An antibody against a Luteimonas DUF2188 domain-containing protein

The surface that the antibody covers on this Luteimonas DUF2188 domain-containing protein consists of one face of a helix, the strands beside it and a little adjoining loop. It mixes aromatic and aliphatic side chains with polar and charged ones.

Target sequence: MSRELIEIEAVGDGWLVRSGDACQVFVTKFQAIEQAYMLATRRYVQTGCPTGVQVPVSGSGPVIVGTCG

Starting antibody variable domains: VH: EVQLVESGGDLVKPGGSLKLSCAASGFTSEYYLDSWVRQTPDKRLEWVATISGDGSMTYYPDTVKGRFTISRDNAKNTLYLQMSSLKSEDTAMYYCTRESVLYVEEFFMDMYWGQGTSVTVSS VL: NIMMTQSPSSLAVSAGEKVTMNCKSSQSLFNILFGKNSLAWYQQKPGQSPKLLIYWASTRDSGVPDRFTGSGSGTDFTLTISSVQTEDLAVYYCHQRLSFSSSTFGGGTKLEIK

The two are predicted to dock like this:
Amino acid sequence: MSRELIEIEAVGDGWLVRSGDACQVFVTKFQAIEQAYMLATRRYVQTGCPTGVQVPVSGSGPVIVGTCG
Amino acid sequence: EVQLVESGGDLVKPGGSLKLSCAASGFTSEYYLDSWVRQTPDKRLEWVATISGDGSMTYYPDTVKGRFTISRDNAKNTLYLQMSSLKSEDTAMYYCTRESVLYVEEFFMDMYWGQGTSVTVSS
Amino acid sequence: NIMMTQSPSSLAVSAGEKVTMNCKSSQSLFNILFGKNSLAWYQQKPGQSPKLLIYWASTRDSGVPDRFTGSGSGTDFTLTISSVQTEDLAVYYCHQRLSFSSSTFGGGTKLEIK
Repeated sequence: MSRELIEIEAVGDGWLVRSGDACQVFVTKFQAIEQAYMLATRRYVQTGCPTGVQVPVSGSGPVIVGTCG
Repeated sequence: EVQLVESGGDLVKPGGSLKLSCAASGFTSEYYLDSWVRQTPDKRLEWVATISGDGSMTYYPDTVKGRFTISRDNAKNTLYLQMSSLKSEDTAMYYCTRESVLYVEEFFMDMYWGQGTSVTVSS
Repeated sequence: NIMMTQSPSSLAVSAGEKVTMNCKSSQSLFNILFGKNSLAWYQQKPGQSPKLLIYWASTRDSGVPDRFTGSGSGTDFTLTISSVQTEDLAVYYCHQRLSFSSSTFGGGTKLEIK
């Protein structure tokens, strides 16, 4: 069973949270992180599909920082 | 080496105001929360404010909401606590802390504490 | 608001004895995103700032001696010191941070060495 990643990406003036085909932009990276954690948890509880959150880290590139399932 | 150093603690009268500072150095993470935690004379630890590393999000318990304001100046790597309408129950040692918001084992729960600065609210 | 209750409030033991102290939360501290309990234990020796001992309920911080063991889950947690040493004189606090907006410390357990 593959893991669905909630991906955070810096874009223009904000921070994109991507989940499959859906996306939403938040003003700050901390808002994006909080929402991504909530979405990953909610998605796992609702569907049983393993989820995770991916965050950009300066100098390292994207890092997976949380997993449900 | 990482360091948090509080300053600005003083003796003030009830109803007065005071601004605490916390200088941070040696930290490399961009994903952190800073907090003020106070220790009252009976040795209880009480959280009083949290701010995100970029200053965009702040949180307070009801006990200080409206009276205390947490802020930061990232050009100076400094965290502040502005306290107003001070009461005798605000008497405490005030610590600043830093912790990660990245919940991978190598970063998580590595809460750093300063040495504290003493605030006394007394007539 | 998550309430944290520690027991006992104080105790005194002889060096070499086993000590157990408890921490209870008013709601579960299980973080489903990480499959772990968001519970930490801190040690505060006289005149010092608190020092992290245990995080995720049972993981020792680097450099913490093996005699310190954290256990429990959900709402009930335990810190055990298998053979108390004189330098363990301190107040011990449990702490939760289930979310960015929530941080609660227990009232502390004071450990004295006879």

All structures and binding changes here come from computer prediction, with no laboratory measurement. Residues are numbered sequentially along each chain, not by an antibody scheme. Each design is made from and compared with the working design, the best so far, which at first is the starting antibody.

What happens when heavy-chain Y31H and S56K are combined with light-chain L33F? Heavy-chain Tyr31 lies against the target's Lys29, Ile33, Val55, Pro56 and Val57 and hydrogen-bonds to the Pro56 backbone. Heavy-chain Ser56 hydrogen-bonds to target Thr28, and light-chain Leu33 touches target Tyr37 and Cys68.

Result: The design ranks lower and is set aside. Its position on the target is uncertain, so no new contacts can be described. A smaller ring at 31 or added bulk at 56 or 33 could each be responsible.

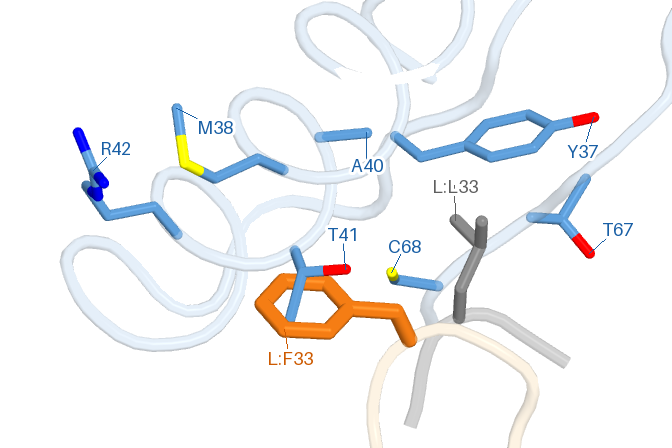
Light-chain L33F laid onto the earlier pose near target Tyr37, Thr41 and Cys68, with the old side chain gray, the new one orange and target residues blue. Throughout, dashed lines are the polar contacts of just the one model drawn; the text counts only contacts that most of the models share.

How does heavy-chain V101I fare? Val101, in CDR-H3, rests on target Phe30, and its backbone hydrogen-bonds to target Tyr37.

Result: Predicted affinity is essentially unchanged, and valine stays. Isoleucine keeps both contacts and also reaches target Ile33. There seems to be room for its extra carbon, but little reward for filling it.

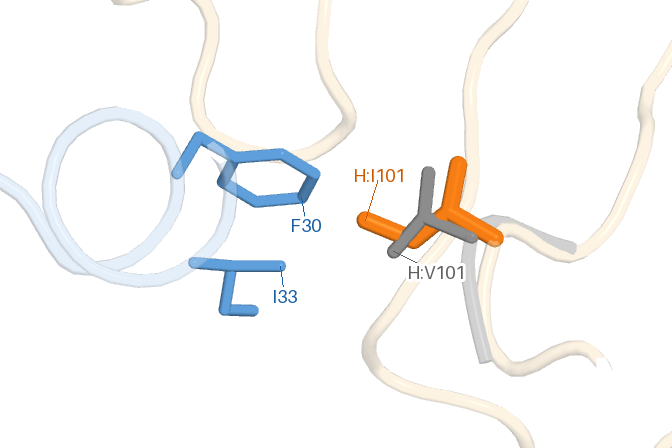
Heavy-chain V101I beside target Phe30 and Ile33.

What if light-chain L33F is joined by heavy-chain S56G and Y59F? Leu33 touches target Tyr37 and Cys68. In CDR-H2, Ser56 bonds to target Thr28, while Tyr59 only grazes target Glu34.

Result: The modelled interface deteriorates, and the edits are dropped. No dependable binding arrangement emerges. Both heavy-chain edits remove a hydroxyl, and phenylalanine may fit poorly where leucine sat, but these effects cannot be separated.

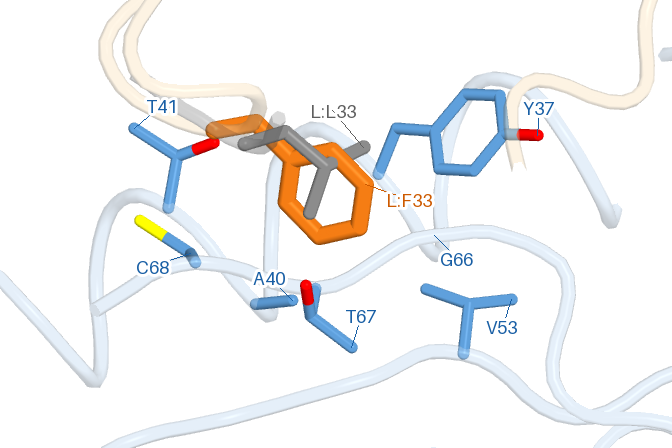
Light-chain L33F near target Tyr37, Val53, Thr67 and Cys68.

Does heavy-chain F108P make a difference? Phe108, in CDR-H3, has no consistent contact with the target.

Result: The design ranks about level, so the working design is kept. Proline also stays clear of the target, while heavy-chain Val101 loses its contact with target Phe30. The loop apparently tolerates a more constrained backbone here.

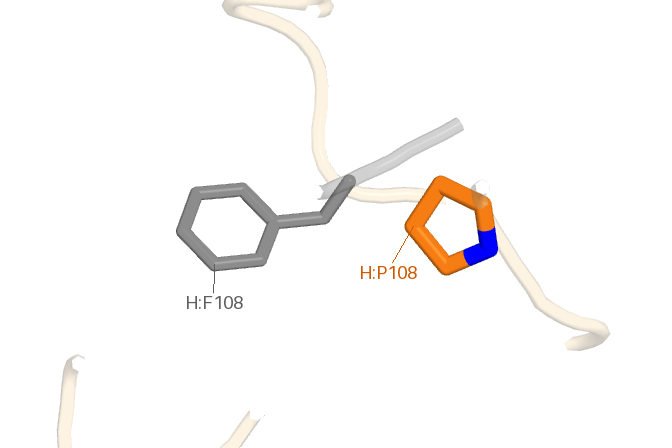
Heavy-chain F108P, with no target residue close enough to be drawn.

What does light-chain L33P do? Leu33 sits in CDR-L1, touching both Tyr37 on the target's helix and Cys68 on one of its strands.

Result: The modelled interaction gets weaker, and leucine is retained. The variant cannot be placed reliably. Proline is shorter and restricts the backbone, so it may lack the reach and shape that let leucine span helix and strand.

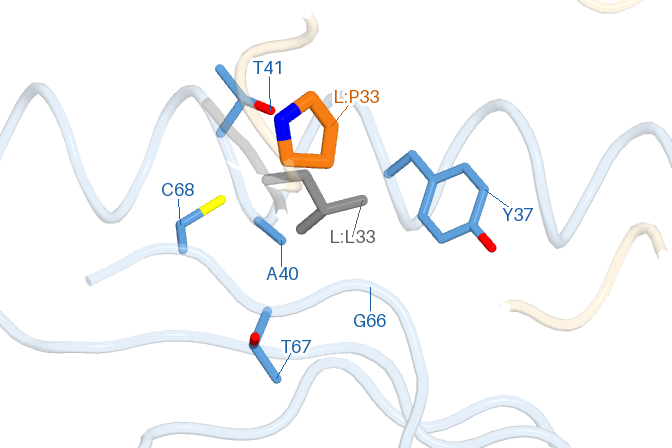
Light-chain L33P near target Tyr37, Gly66, Thr67 and Cys68.

What follows from heavy-chain M57L? Met57, in CDR-H2, lies against Phe30 and Gln31 near the start of the target's helix.

Result: Predicted affinity increases, and this becomes the working design. Leucine keeps both contacts and adds target Glu34. Heavy-chain Tyr59 now hydrogen-bonds to that glutamate, and light-chain Phe100 gains contact with target Tyr37. A branched, less flexible side chain may seat the antibody more snugly along the helix.

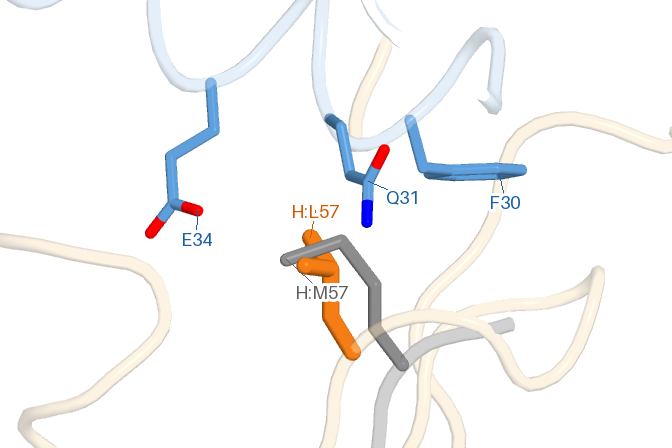
Heavy-chain M57L beside target Phe30, Gln31 and Glu34.

How does the interface respond to light-chain F34Y? In the working design, the Phe34 ring of CDR-L1 meets target Tyr37 and Gly66.

Result: The design ranks far lower and is discarded. The prediction no longer settles on a binding position. Since only a hydroxyl is added, a plausible inference is that this spot lacks the room or the partner for a polar group.

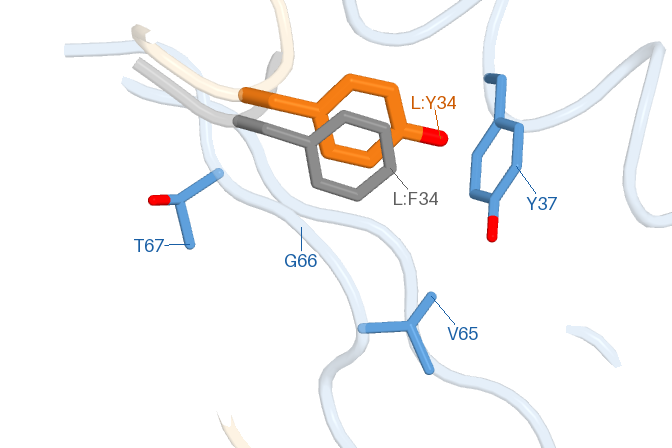
Light-chain F34Y laid onto the earlier pose near target Tyr37, Val65 and Gly66.

What comes of heavy-chain D54S and L102W with light-chain F100W? Heavy-chain Asp54 touches target Phe30, and Leu102 lies on target Val55 and Val65. Light-chain Phe100 rests against target Glu34 and Tyr37.

Result: Predicted affinity decreases sharply, and none of the edits is kept. The complex is too uncertain for contacts to be read. Two tryptophans may overcrowd sites that are already filled, although the loss of aspartate could also matter.

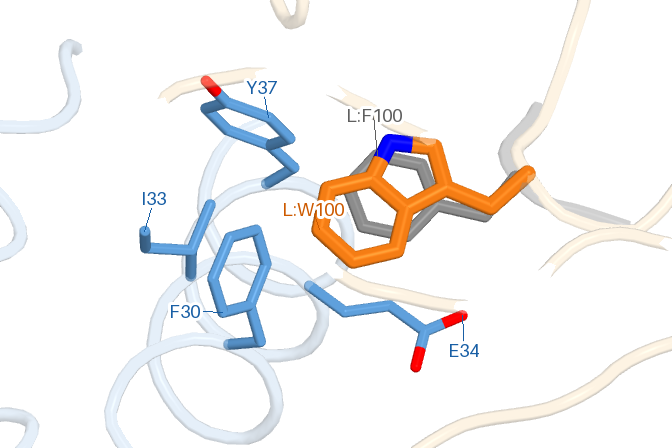
Light-chain F100W laid onto the earlier pose near target Phe30, Ile33, Glu34 and Tyr37.

How do heavy-chain Y31F and F107M work out alongside light-chain F34R? Heavy-chain Tyr31 now hydrogen-bonds to target Lys29 and lies against it and Val57. Heavy-chain Phe107 has no regular target partner, and light-chain Phe34 meets target Tyr37 and Gly66.

Result: The modelled interaction gets weaker, so the working design stands. No trustworthy arrangement is found. Losing the tyrosine hydroxyl or putting a charge in place of Phe34 might explain this, but neither edit is tested alone.

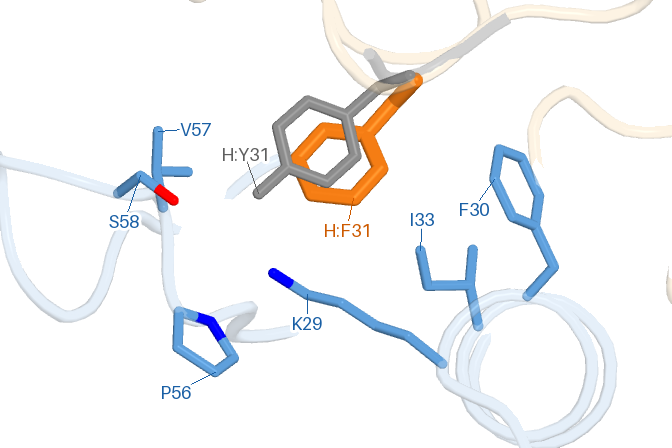
Heavy-chain Y31F near target Lys29, Ile33, Pro56 and Val57.

What is the effect of heavy-chain V104T? Val104, in CDR-H3, just brushes Val63 on a target strand.

Result: The design ranks lower, and valine remains. Threonine lies against target Val65, but contacts disappear elsewhere: heavy-chain Leu57 with target Glu34, light-chain Leu33 with target Thr67, and light-chain Phe100 with target Tyr37. These distant losses suggest a shift of the antibody as a whole, more than a local clash.

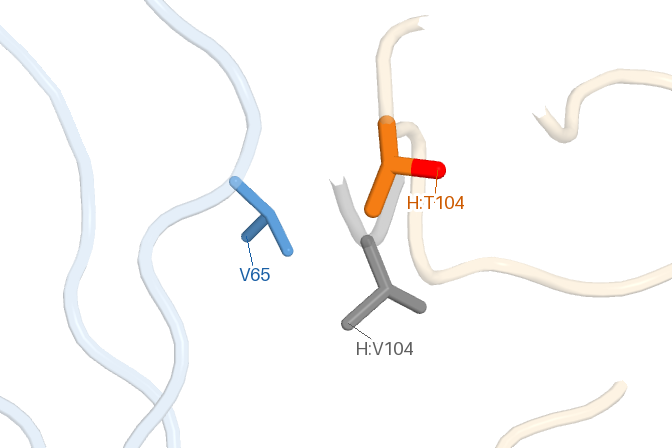
Heavy-chain V104T beside target Val65, with the old binder laid onto the new pose.

What happens with heavy-chain F108P and M109Y plus light-chain I32L? Neither Phe108 nor Met109 makes lasting contact with the target. Ile32, in CDR-L1, touches target Thr41, Tyr44 and Cys68.

Result: The modelled interface improves, and all three edits enter the working design. Pro108 and Tyr109 stay off the target, and Leu32 keeps Thr41 and Tyr44 but not Cys68. Heavy-chain Val104 settles onto target Val63, while heavy-chain Val101 leaves target Phe30. The contacts do not clearly explain the gain. CDR-H3 may be reshaped, but no single edit can be credited, and F108P alone was neutral earlier.

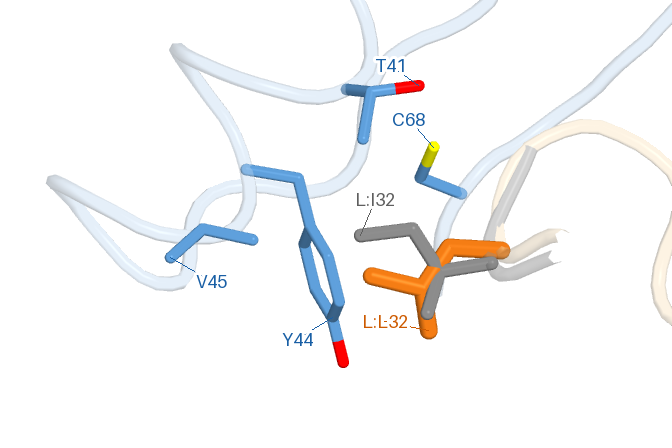
Light-chain I32L near target Thr41, Tyr44, Val45 and Cys68.

How does the heavy-chain combination Y32S, G53K and F107T fare? Tyr32 and Gly53 each skim target Phe30, and Phe107 now rests on target Val57.

Result: The modelled interaction gets much weaker, and the edits are rejected. The antibody's placement becomes unclear. Two aromatic rings are removed and a long, charged side chain replaces a glycine, and any of these could disturb the loops.

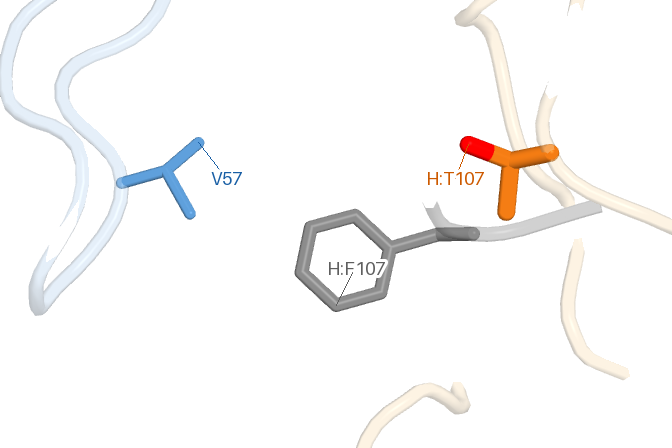
Heavy-chain F107T laid onto the earlier pose beside target Val57.

What does heavy-chain Y31E do by itself? Tyr31, in CDR-H1, hydrogen-bonds to target Lys29 and lies against both Lys29 and Ile33.

Result: Predicted affinity decreases steeply, so tyrosine stays. Glutamate forms a salt bridge with target Lys29 and touches Phe30 and Ile33. Heavy-chain Glu30 also pairs with Lys29 and bonds to the target's Ser58 backbone. Heavy-chain Val101 regains target Phe30, while heavy-chain Phe107 loses target Val57. These mostly added contacts do not account for the drop. Perhaps burying a charge beside hydrophobic residues costs more than the salt bridges repay.

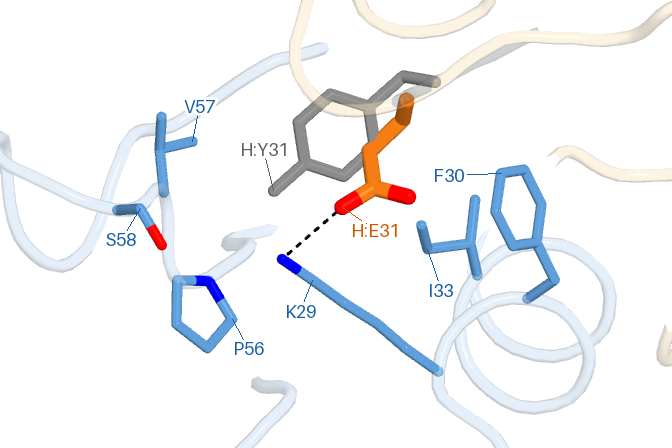
Heavy-chain Y31E near target Lys29, Phe30, Ile33 and Val57.

What does heavy-chain V104T do in the current working design? Here Val104 lies against both Val63 and Val65 of the target.

Result: The design ranks higher and becomes the working design. Threonine makes only glancing contact with the two valines, which offers no clear reason for the gain. The same edit ranked lower before, so its effect seems to depend on the rest of the antibody, possibly the nearby edits at 108 and 109.

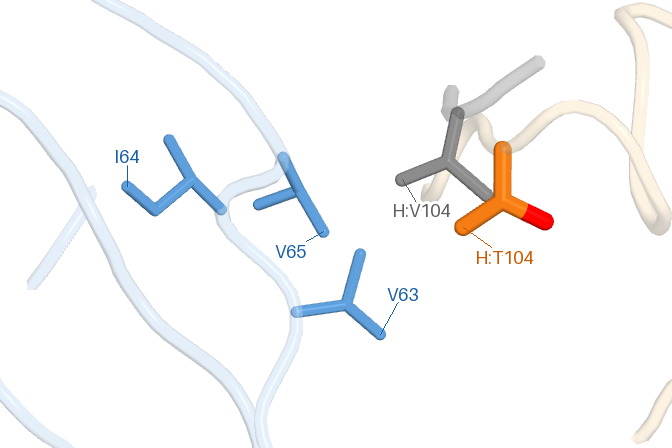
Heavy-chain V104T near target Val63, Ile64 and Val65.

What about heavy-chain S52R and Y59W together with light-chain L33G? Heavy-chain Ser52 touches target Phe30, and Tyr59 hydrogen-bonds to target Glu34. Light-chain Leu33 now contacts target Tyr37, Val53, Gly66, Thr67 and Cys68, with a backbone-to-backbone hydrogen bond to Thr67.

Result: The modelled interface deteriorates badly, and the edits are not adopted. No convincing complex is predicted. Glycine removes a well-nested side chain, arginine may crowd Phe30, and tryptophan lacks the hydroxyl of tyrosine. Each could contribute.

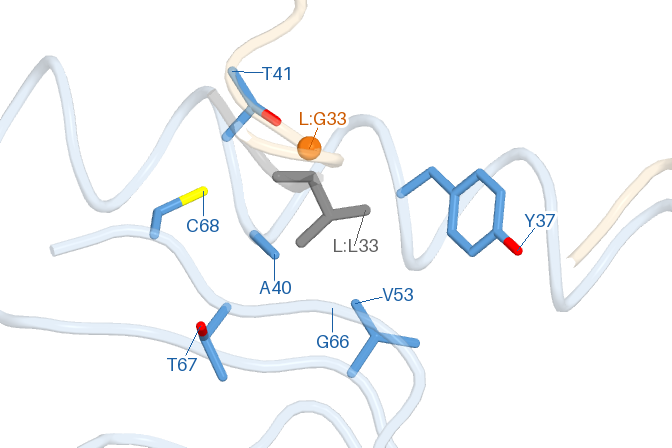
Light-chain L33G laid onto the earlier pose near target Tyr37, Val53, Thr67 and Cys68.

The best design overall carries heavy-chain M57L, V104T, F108P and M109Y with light-chain I32L. It ranks far higher than the starting antibody, and its interface is predicted with confidence.

Final sequences: VH: EVQLVESGGDLVKPGGSLKLSCAASGFTSEYYLDSWVRQTPDKRLEWVATISGDGSLTYYPDTVKGRFTISRDNAKNTLYLQMSSLKSEDTAMYYCTRESVLYTEEFPYDMYWGQGTSVTVSS VL: NIMMTQSPSSLAVSAGEKVTMNCKSSQSLFNLLFGKNSLAWYQQKPGQSPKLLIYWASTRDSGVPDRFTGSGSGTDFTLTISSVQTEDLAVYYCHQRLSFSSSTFGGGTKLEIK

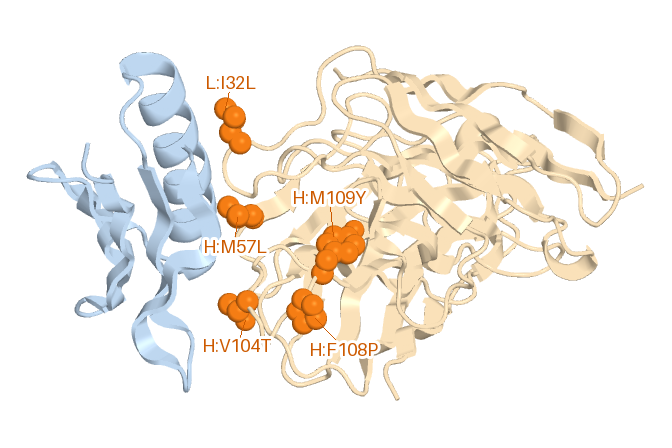
The whole final complex, with the target pale blue, the binder pale orange and side chains that differ from the start as orange spheres.

Along the target's helix, the predictions favor well-fitted hydrophobic side chains supported by hydroxyl groups. Heavy-chain Tyr31 covers target Lys29 and Ile33, and heavy-chain Leu57 spans target Phe30, Gln31 and Glu34. Heavy-chain Ser52 and Asp54 also sit against Phe30. Hydrogen bonds run from heavy-chain Ser56, Tyr59 and the Val101 backbone to target Thr28, Glu34 and Tyr37, respectively.

Target Tyr37 is a hub for light-chain Leu33, Phe34 and Phe100, and Leu33 bridges from it to the strands. Aliphatic side chains occupy the neighboring sites, with light-chain Leu32 on target Thr41 and Tyr44 and heavy-chain Leu102 on target Val55 and Val65. Threonine at heavy-chain 104 is favored only in the later antibody.

The predictions most directly disfavor glutamate at heavy-chain 31, tyrosine at light-chain 34 and proline at light-chain 33. Combinations that put bulky or positively charged residues into occupied sites also rank lower, though the blame there cannot be assigned. On this surface, the predictions appear to reward fit more than added bulk or charge pairs.